# Shaping a minibinder against a DUF937 protein

The target is a DUF937 domain-containing protein from Acidithiobacillaceae, or possibly one domain of it.

Target sequence: MGLFDDVVSSGMAAFGADQGGFLGSAVRFLQSQPGGVSGTLQQLRDNGLGSVVDSWISNGQNQPISADQIESAIGSDRIQNIASTIGMDPQALTQGLSQALPGIIDRLTPGGEAPDAGGLDQALQSLKGLL

Starting binder: DARRRLRRLSRAERERLKLLFLVRLEELGEEMDRAAESGDIDELDRAFREFERAARKFMRYQPEYRDHLEAWLRRMRRAYRAVKRAIEAAAQ

A model of the two together, with the target as the first chain:
């Protein structure tokens, strides 16, 4: 990574952010999935990762997810389509999701409650003007 | 108006604003790195000014991060000035 990405990363720890520079691509991935965040979490649950998802929503420690688990749950074809749309290598996307997804979900569920399927996009849009 | 932008945010709104902020800063850091690689001073200047603007707006809504954000912004400004000088020197 370059100098400016290093400076950005150096300040993110105060916010509890996972390091790695994949927040933007992970958020775009979640916005492209059917059913958004809630649909993605259900897809992970349906593929045997329910305890992992529950750990991200709860106030305890987040269990990790691997790139292979993401690919198995979402499907190689879906990942390739999204990666092509955002201009990323598919393996880089799954690696980035494995690093960023737990922290993103944790932030989206600060009271231990999953976001509704329609609320995330509206909430993000209403706050975008503040920045 | 500015008074409405300073309204109290719920806990959930505060967390979502932090996520938006971090996503935006990550994008801007990547844009600055690409501008540095291409020697594009205009794009470097634009991206740095947007980084400053985003940080200053965020401080208004979550002032508990002010000292951290000011230190972070000083480090970014130092890096920006160093890279800009290097691009200018290479062009001569």
């Amino acid at each position: 990574m370059g100098l400016f990405d290093d400076v950005v990363s150096s300040g993110m720890a105060a916010f509890g952010a996972d390091q790695g520079g994949f927040l933007g691509s992970a958020v775009r991935f979640l916005q492209s999935q059917p059913g958004g965040v809630s649909g993605t979490l259900q897809q992970l649950r349906d593929n045997g990762l329910g305890s992992v998802v529950d750990s991200w929503i709860s106030n305890g420690q987040n269990q990790p997810i691997s790139a292979d688990q993401i690919e198995s749950a979402i499907g190689s074809d879906r990942i390739q389509n999204i990666a092509s749309t955002i201009g990323m290598d598919p393996q880089a996307l799954t690696q980035g999701l494995s690093q960023a997804l737990p922290g993103i979900i944790d932030r989206l569920t600060p009271g231990g409650e999953a976001p509704d399927a329609g609320g995330l996009d509206q909430a993000l849009q209403s706050l975008k003007g503040l920045l | 108006d500015a008074r409405r932008r300073l309204r109290r945010l719920s806990r959930a709104e505060r967390e979502r604003l932090k996520l938006l902020f971090l996503v935006r800063l990550e994008e801007l850091g990547e844009e600055m790195d690409r501008a540095a690689e291409s020697g594009d001073i205009d794009e470097l200047d634009r991206a740095f000014r947007e980084f400053e603007r985003a940080a200053r707006k965020f401080m208004r809504y979550q002032p508990e991060y002010r000292d951290h954000l000011e230190a972070w912004l000083r480090r970014m400004r130092r890096a920006y000035r160093a890279v800009k000088r290097a691009i200018e020197a290479a062009a001569q």

Every structure and binding outcome here comes from computation rather than experiment.

## Around target F15 and the chain ends

Q: Binder L22 rests on target M12 and F15, and binder K57 hydrogen-bonds to the backbone of target L131. How does L22F/K57D alter the interaction?

A: The predicted interaction is greatly diminished, so the start remains the running best. No reliable pose emerges. Phenylalanine may crowd its site, and aspartate cannot donate lysine's hydrogen bond.

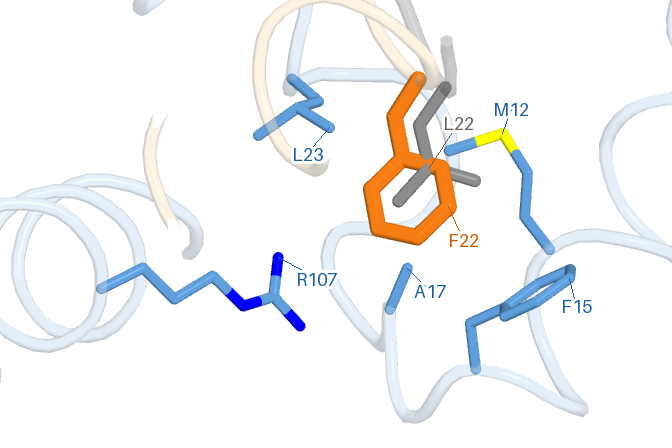
L22F near target M12 and F15, with the old side chain gray, the new orange and target residues blue. Each close-up shows one of several predicted models, with close polar atoms joined by dashes; the text goes by what most predictions agree on, which may be fewer bonds.

Q: Binder G29 grazes target F4, D5 and V8, Y61 touches target L130, and R75 hydrogen-bonds to target S10. Is G29M/Y61I/R75V a gain or a loss?

A: A large predicted loss, with placement uncertain. Position 29 may lack room, and valine's side chain cannot hydrogen-bond.

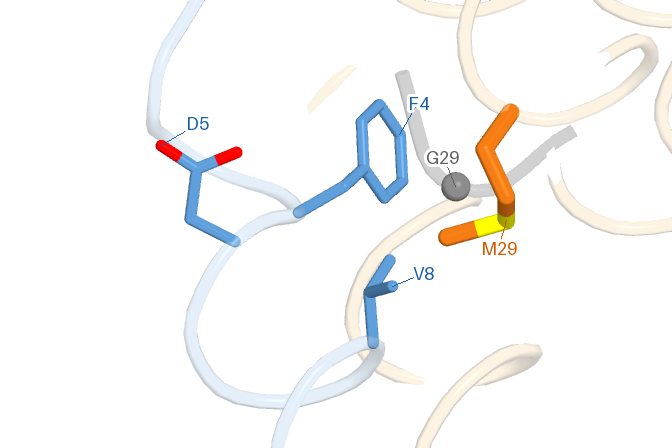
G29M beside target F4, D5 and V8.

Q: Binder A12 touches target P110, V23 meets target L23 and G24, and K57 holds target L131. Does A12P/V23I/K57L do anything to binding?

A: Yes, it strengthens predicted binding and becomes the running best. The binder shifts: its I23 reaches target Q31 and L108, and its L20 gains target L108 and P115. Binder P12 and L57 make little contact, so better seating of helix 2 may explain the gain.

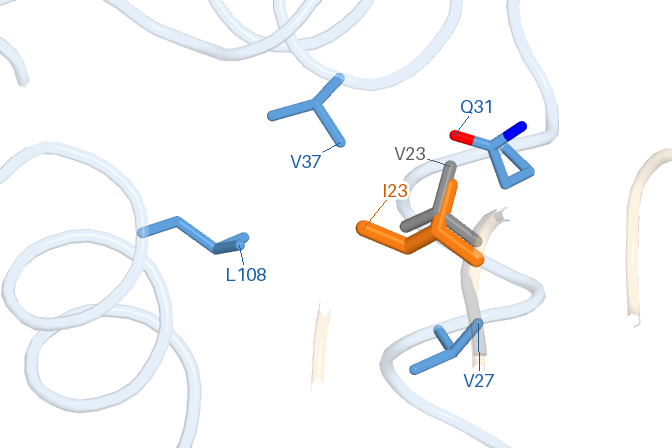
V23I near target Q31 and L108, with the old binder overlaid on the new pose.

Q: Binder L44 touches target F4, F58 meets target F15, and A79 meets target L3 and F4. Does L44I/F58M/A79G favour or disfavour binding?

A: It strongly disfavours modelled binding. Binder M58 keeps its partner, but I44 disengages and G79 only brushes the target. Thinner packing around target F4 is a plausible cause.

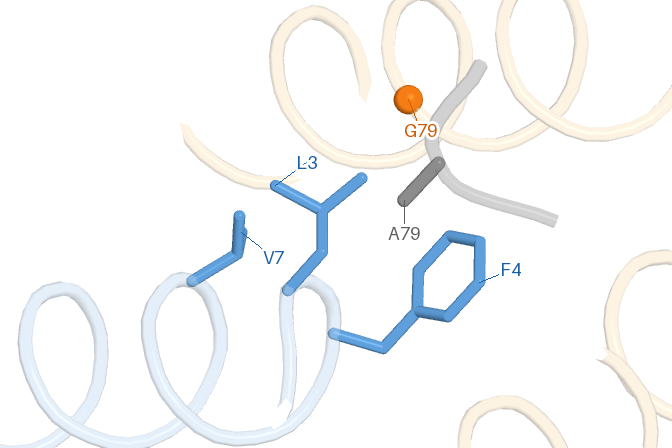
A79G beside target L3, F4 and V7.

Q: Binder K18 and E30 skim target F15 and D5, respectively. Binder H68 lies against target G11, A14 and F15, hydrogen-bonding to that glycine's backbone. Would K18R/E30F/H68F be an upgrade?

A: No, a steep predicted downgrade, without a dependable pose. Phenylalanine keeps a ring but cannot make histidine's hydrogen bond, which may contribute.

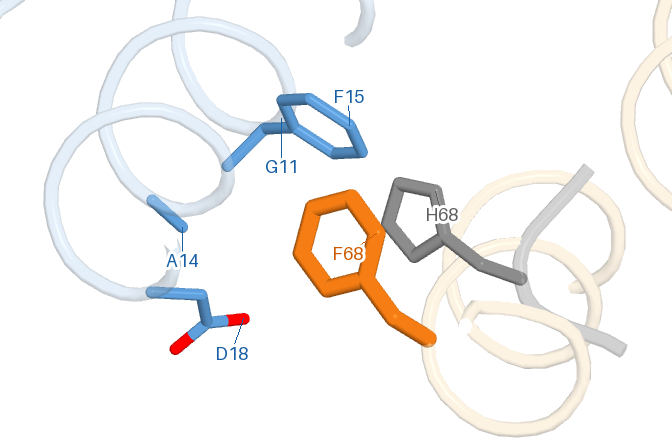
H68F beside target G11, A14 and F15.

## The target's L108 patch and D5 edge

Q: Binder I23 touches target Q31 and L108, E30 skims target D5, and A71 has no stable partner. How does I23L/E30S/A71G alter the interaction?

A: The computed interaction is enhanced, and all three mutations carry forward. Binder L23 adds target V27 and V37, while its backbone hydrogen-bonds to target Q31. Binder S30 hydrogen-bonds to target D5, and binder G71 stays unengaged. Fuller hydrophobic packing and one less acid near an aspartate could both help.

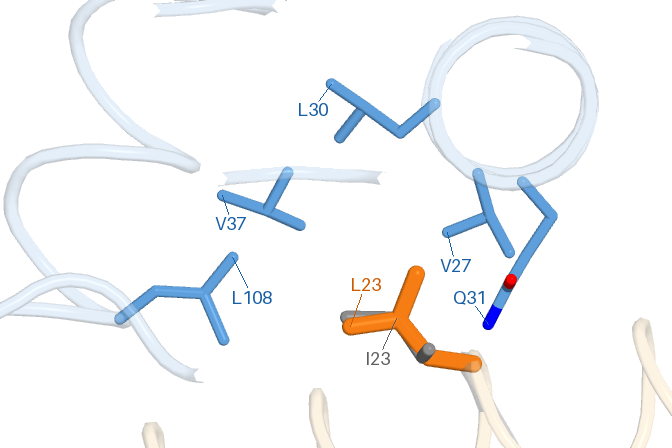
I23L among target V27, Q31, V37 and L108.

Q: Binder D1 grazes target L131, R5 grazes target L130 and L131, and L19 sits against target I104, R107 and L108. Is D1S/R5I/L19I a gain or a loss?

A: A heavy loss in the prediction. Binder I19 keeps the same partners, S1 and I5 disengage, and L9 leaves target L127. These modest changes do not readily explain the drop.

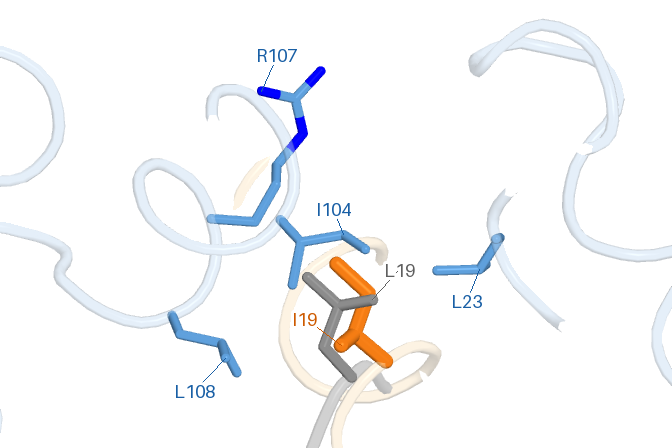
L19I against target I104, R107 and L108.

Q: Binder G29 lies just within reach of target F4, D5 and V8, and binder M32 presses on target F4. Does G29K/M32Q affect binding at all?

A: Yes, it sharply weakens predicted binding, and no convincing complex forms. Lysine, like methionine earlier, may be too large, while glutamine puts a polar group beside an aromatic ring.

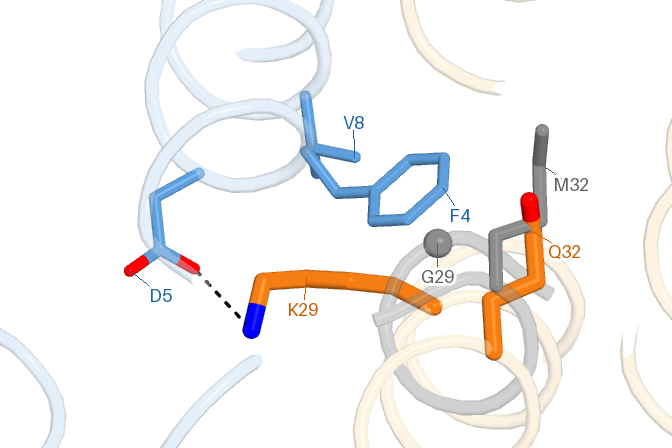
G29K/M32Q near target F4, D5 and V8.

Q: Binder L20 touches target L108, P115, G119 and L120, and binder L23 fills the site by target V37. Binder D33 hydrogen-bonds to the backbone of target L3, F4 and D5. Does L20A/L23A/D33N favour binding?

A: It is predicted to disfavour binding strongly. In a shifted pose, binder A20 meets target L124, A23 meets target L23 and V27, and N33 hydrogen-bonds to target F4 and D5. Two truncated leucines probably cost buried surface, and a neutral amide may cap the target helix less well.

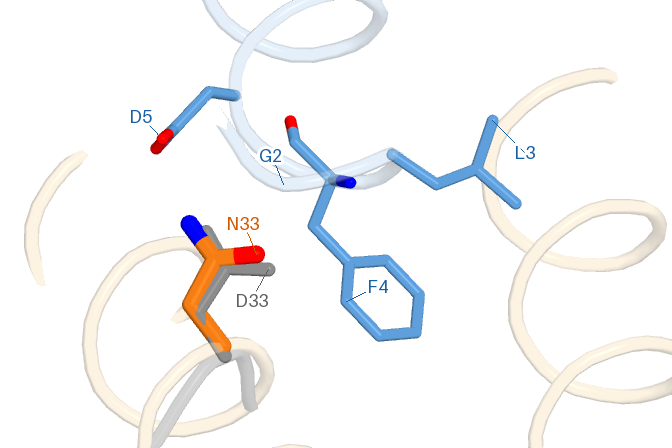
D33N near target L3, F4 and D5, with the old binder overlaid on the new pose.

## From target R107 across to F4

Q: Binder L19 contacts target I104, R107 and L108, L22 contacts target M12 and F15, and E37 brushes target M1. Would L19A/L22F/E37D be an upgrade?

A: No, a major computed downgrade, with the pose unresolved. Alanine may leave a hydrophobic gap. L22F appears in a second losing step, though never alone.

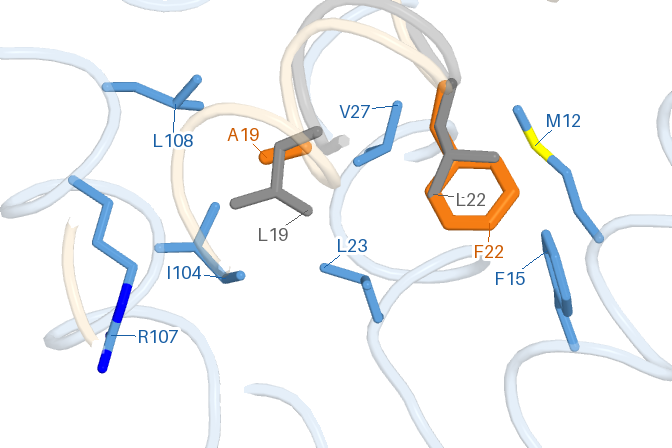
L22F/L19A near target M12, F15, I104 and L108.

Q: Binder R16 touches target P110 and hydrogen-bonds to the backbone of target L108. Binder Y65 meets target F15, and A79 meets target L3 and F4. How does R16K/Y65E/A79R alter the interaction?

A: The modelled interaction is severely diminished, leaving no trustworthy pose. Two new charges facing hydrophobic residues are likely costly, and lysine may not reproduce arginine's contacts.

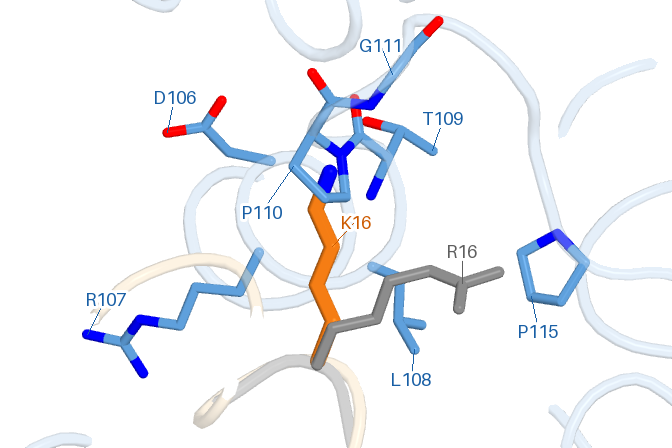
R16K near target L108 and P110, overlaid on the earlier design's pose.

Q: Binder L19 lies on target I104, R107 and L108, A36 grazes target F4, and H68 hydrogen-bonds to target G11. Is L19W/A36E/H68W a gain or a loss?

A: A large loss is predicted, and the docking is uncertain. The tryptophans may overfill their sites, while glutamate brings charge toward target F4.

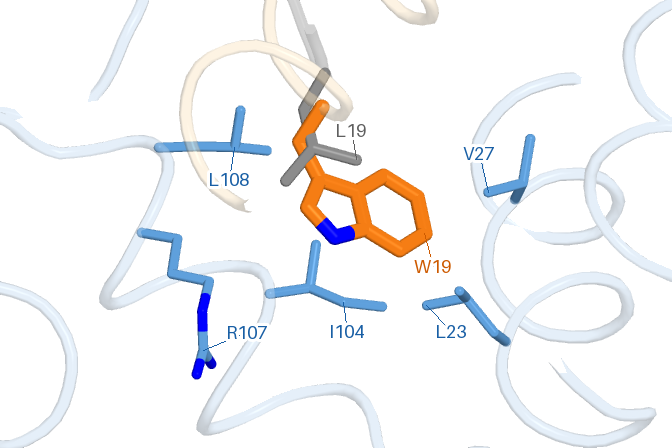
L19W among target I104, R107 and L108.

Q: Binder R24 leans on target L120, E37 brushes target M1, and A79 touches target L3 and F4. Does R24N/E37R/A79M change binding?

A: Yes, predicted binding weakens greatly, with no settled pose. Asparagine may fall short of target L120. Position 79 has now appeared in losses with both smaller and larger residues, suggesting that alanine fits snugly.

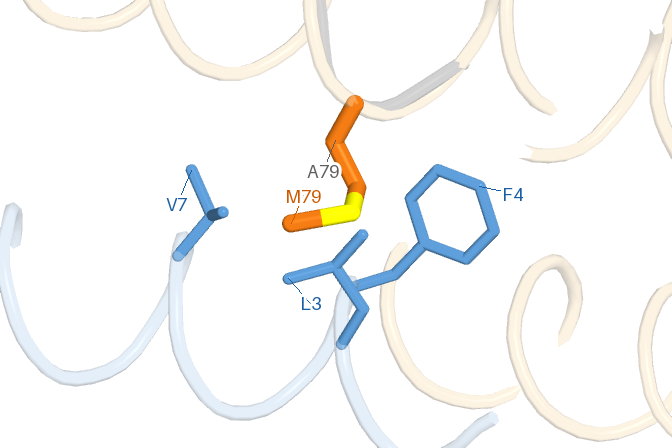
A79M near target L3, F4 and V7, overlaid on the earlier design's pose.

Q: Binder L19 and L23 share target L108, with the latter also reaching target V27, Q31 and V37. Binder Y65 touches target F15. Does L19I/L23V/Y65E favour or disfavour binding?

A: It heavily disfavours computed binding. The binder shifts: I19 loses target I104, and V23 sits against target L23, G24 and V27. Valine may lack the reach for leucine's site, and binder E65 now sets a charge against target F15.

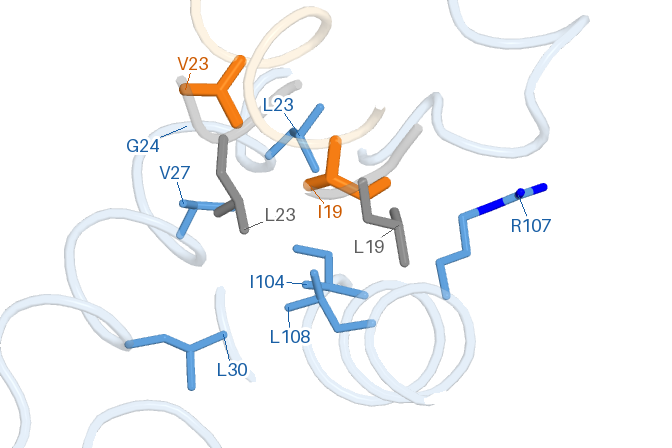
L23V/L19I near target L23, V27, R107 and L108.

Q: Binder L19 rests on target I104, R107 and L108, L22 meets target M12 and F15, and L25 skims target V8. Would L19Q/L22I/L25M be an upgrade?

A: No, a large predicted downgrade, without a credible pose. Glutamine is probably too polar for its patch, and isoleucine's branching may fit position 22 poorly.

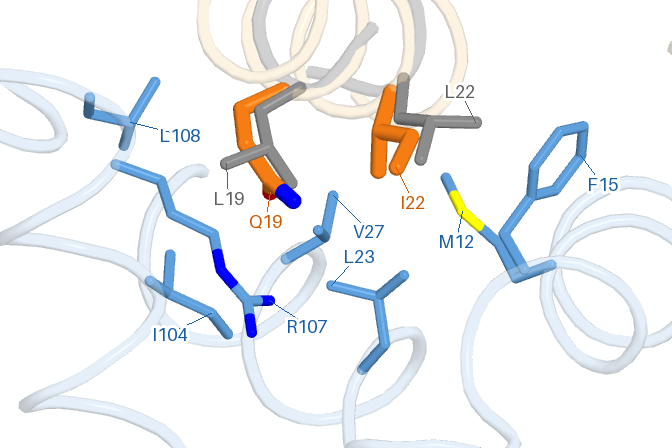
L22I/L19Q near target M12, F15, I104 and L108, overlaid on the earlier design's pose.

Q: Binder L19 touches target I104, R107 and L108, while binder D33 hydrogen-bonds to the backbone of target L3, F4 and D5. How does L19I/D33E alter the interaction?

A: The predicted interaction is enhanced, giving a new running best. Binder I19 keeps its partners, and E33 bonds to the backbone of target F4 and D5, despite the latter's like charge. Binder A36 settles against target F4, and binder L22 gains target V27. Since L19I also appears in losing steps, glutamate's extra reach may be what helps, but neither mutation is tested alone.

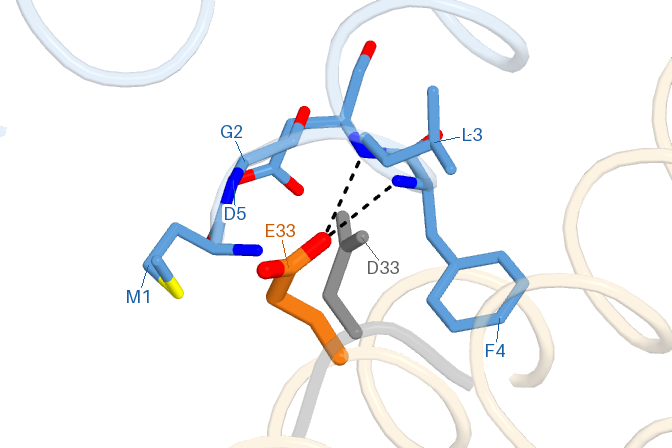
D33E beside target G2, L3, F4 and D5.

Q: Binder R16 spans target R107, L108 and P110, and binder M76 covers target F4 and V7. Is R16S/M76W a gain or a loss?

A: A severe modelled loss, with no reliable placement. Serine probably cannot span arginine's site, and tryptophan may crowd target F4.

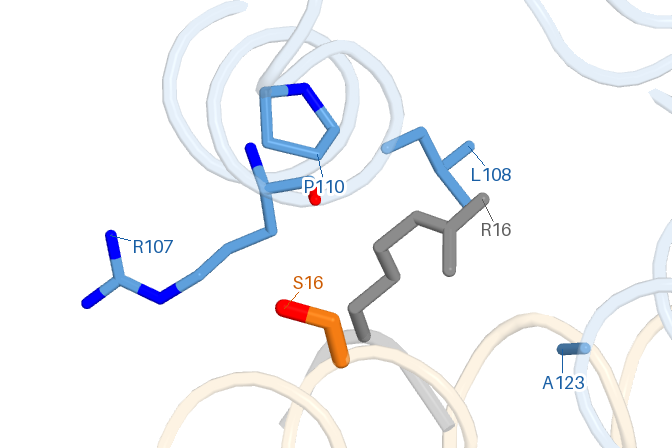
R16S near target R107, L108 and P110, overlaid on the earlier design's pose.

## The whole interface

The overall best carries A12P/L19I/V23L/E30S/D33E/K57L/A71G. Its interface is confidently modelled, and it is predicted to bind far better than the start.

Final binder: DARRRLRRLSRPERERLKILFLLRLEELGSEMERAAESGDIDELDRAFREFERAARLFMRYQPEYRDHLEGWLRRMRRAYRAVKRAIEAAAQ

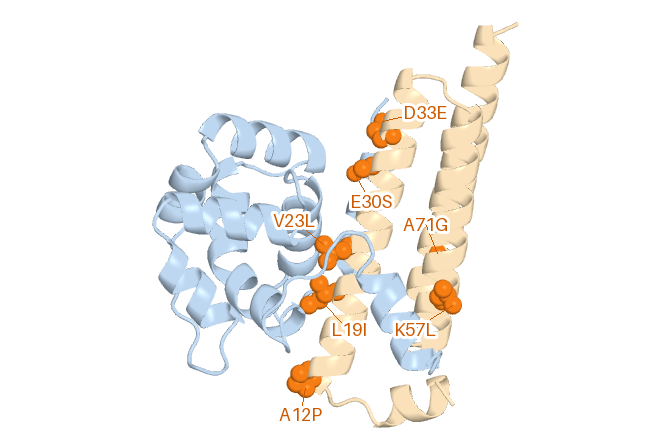
The final complex, with the target pale blue, the binder pale orange and side chains changed from the start as orange spheres.

Every step combines mutations, so single-position preferences are inferences. The predictions favour an aliphatic ridge on binder helix 2: isoleucine or leucine at 19 and leucines at 20, 22 and 23, covering target M12, V27, V37, I104, L108 and L120, with binder R16 alongside.

They also favour enclosing two target phenylalanines. Binder M32, A36, L44, M76, A79 and V83 surround target F4, while binder F58, Y65, H68 and W72 surround target F15. The favoured polar contacts include an acid at binder 33, capping the target's first helix, and the bond from binder H68 to target G11.

The predictions argue against shortening the ridge, adding bulk at binder 19, 22, 29, 76 or 79, and placing new charges against either phenylalanine.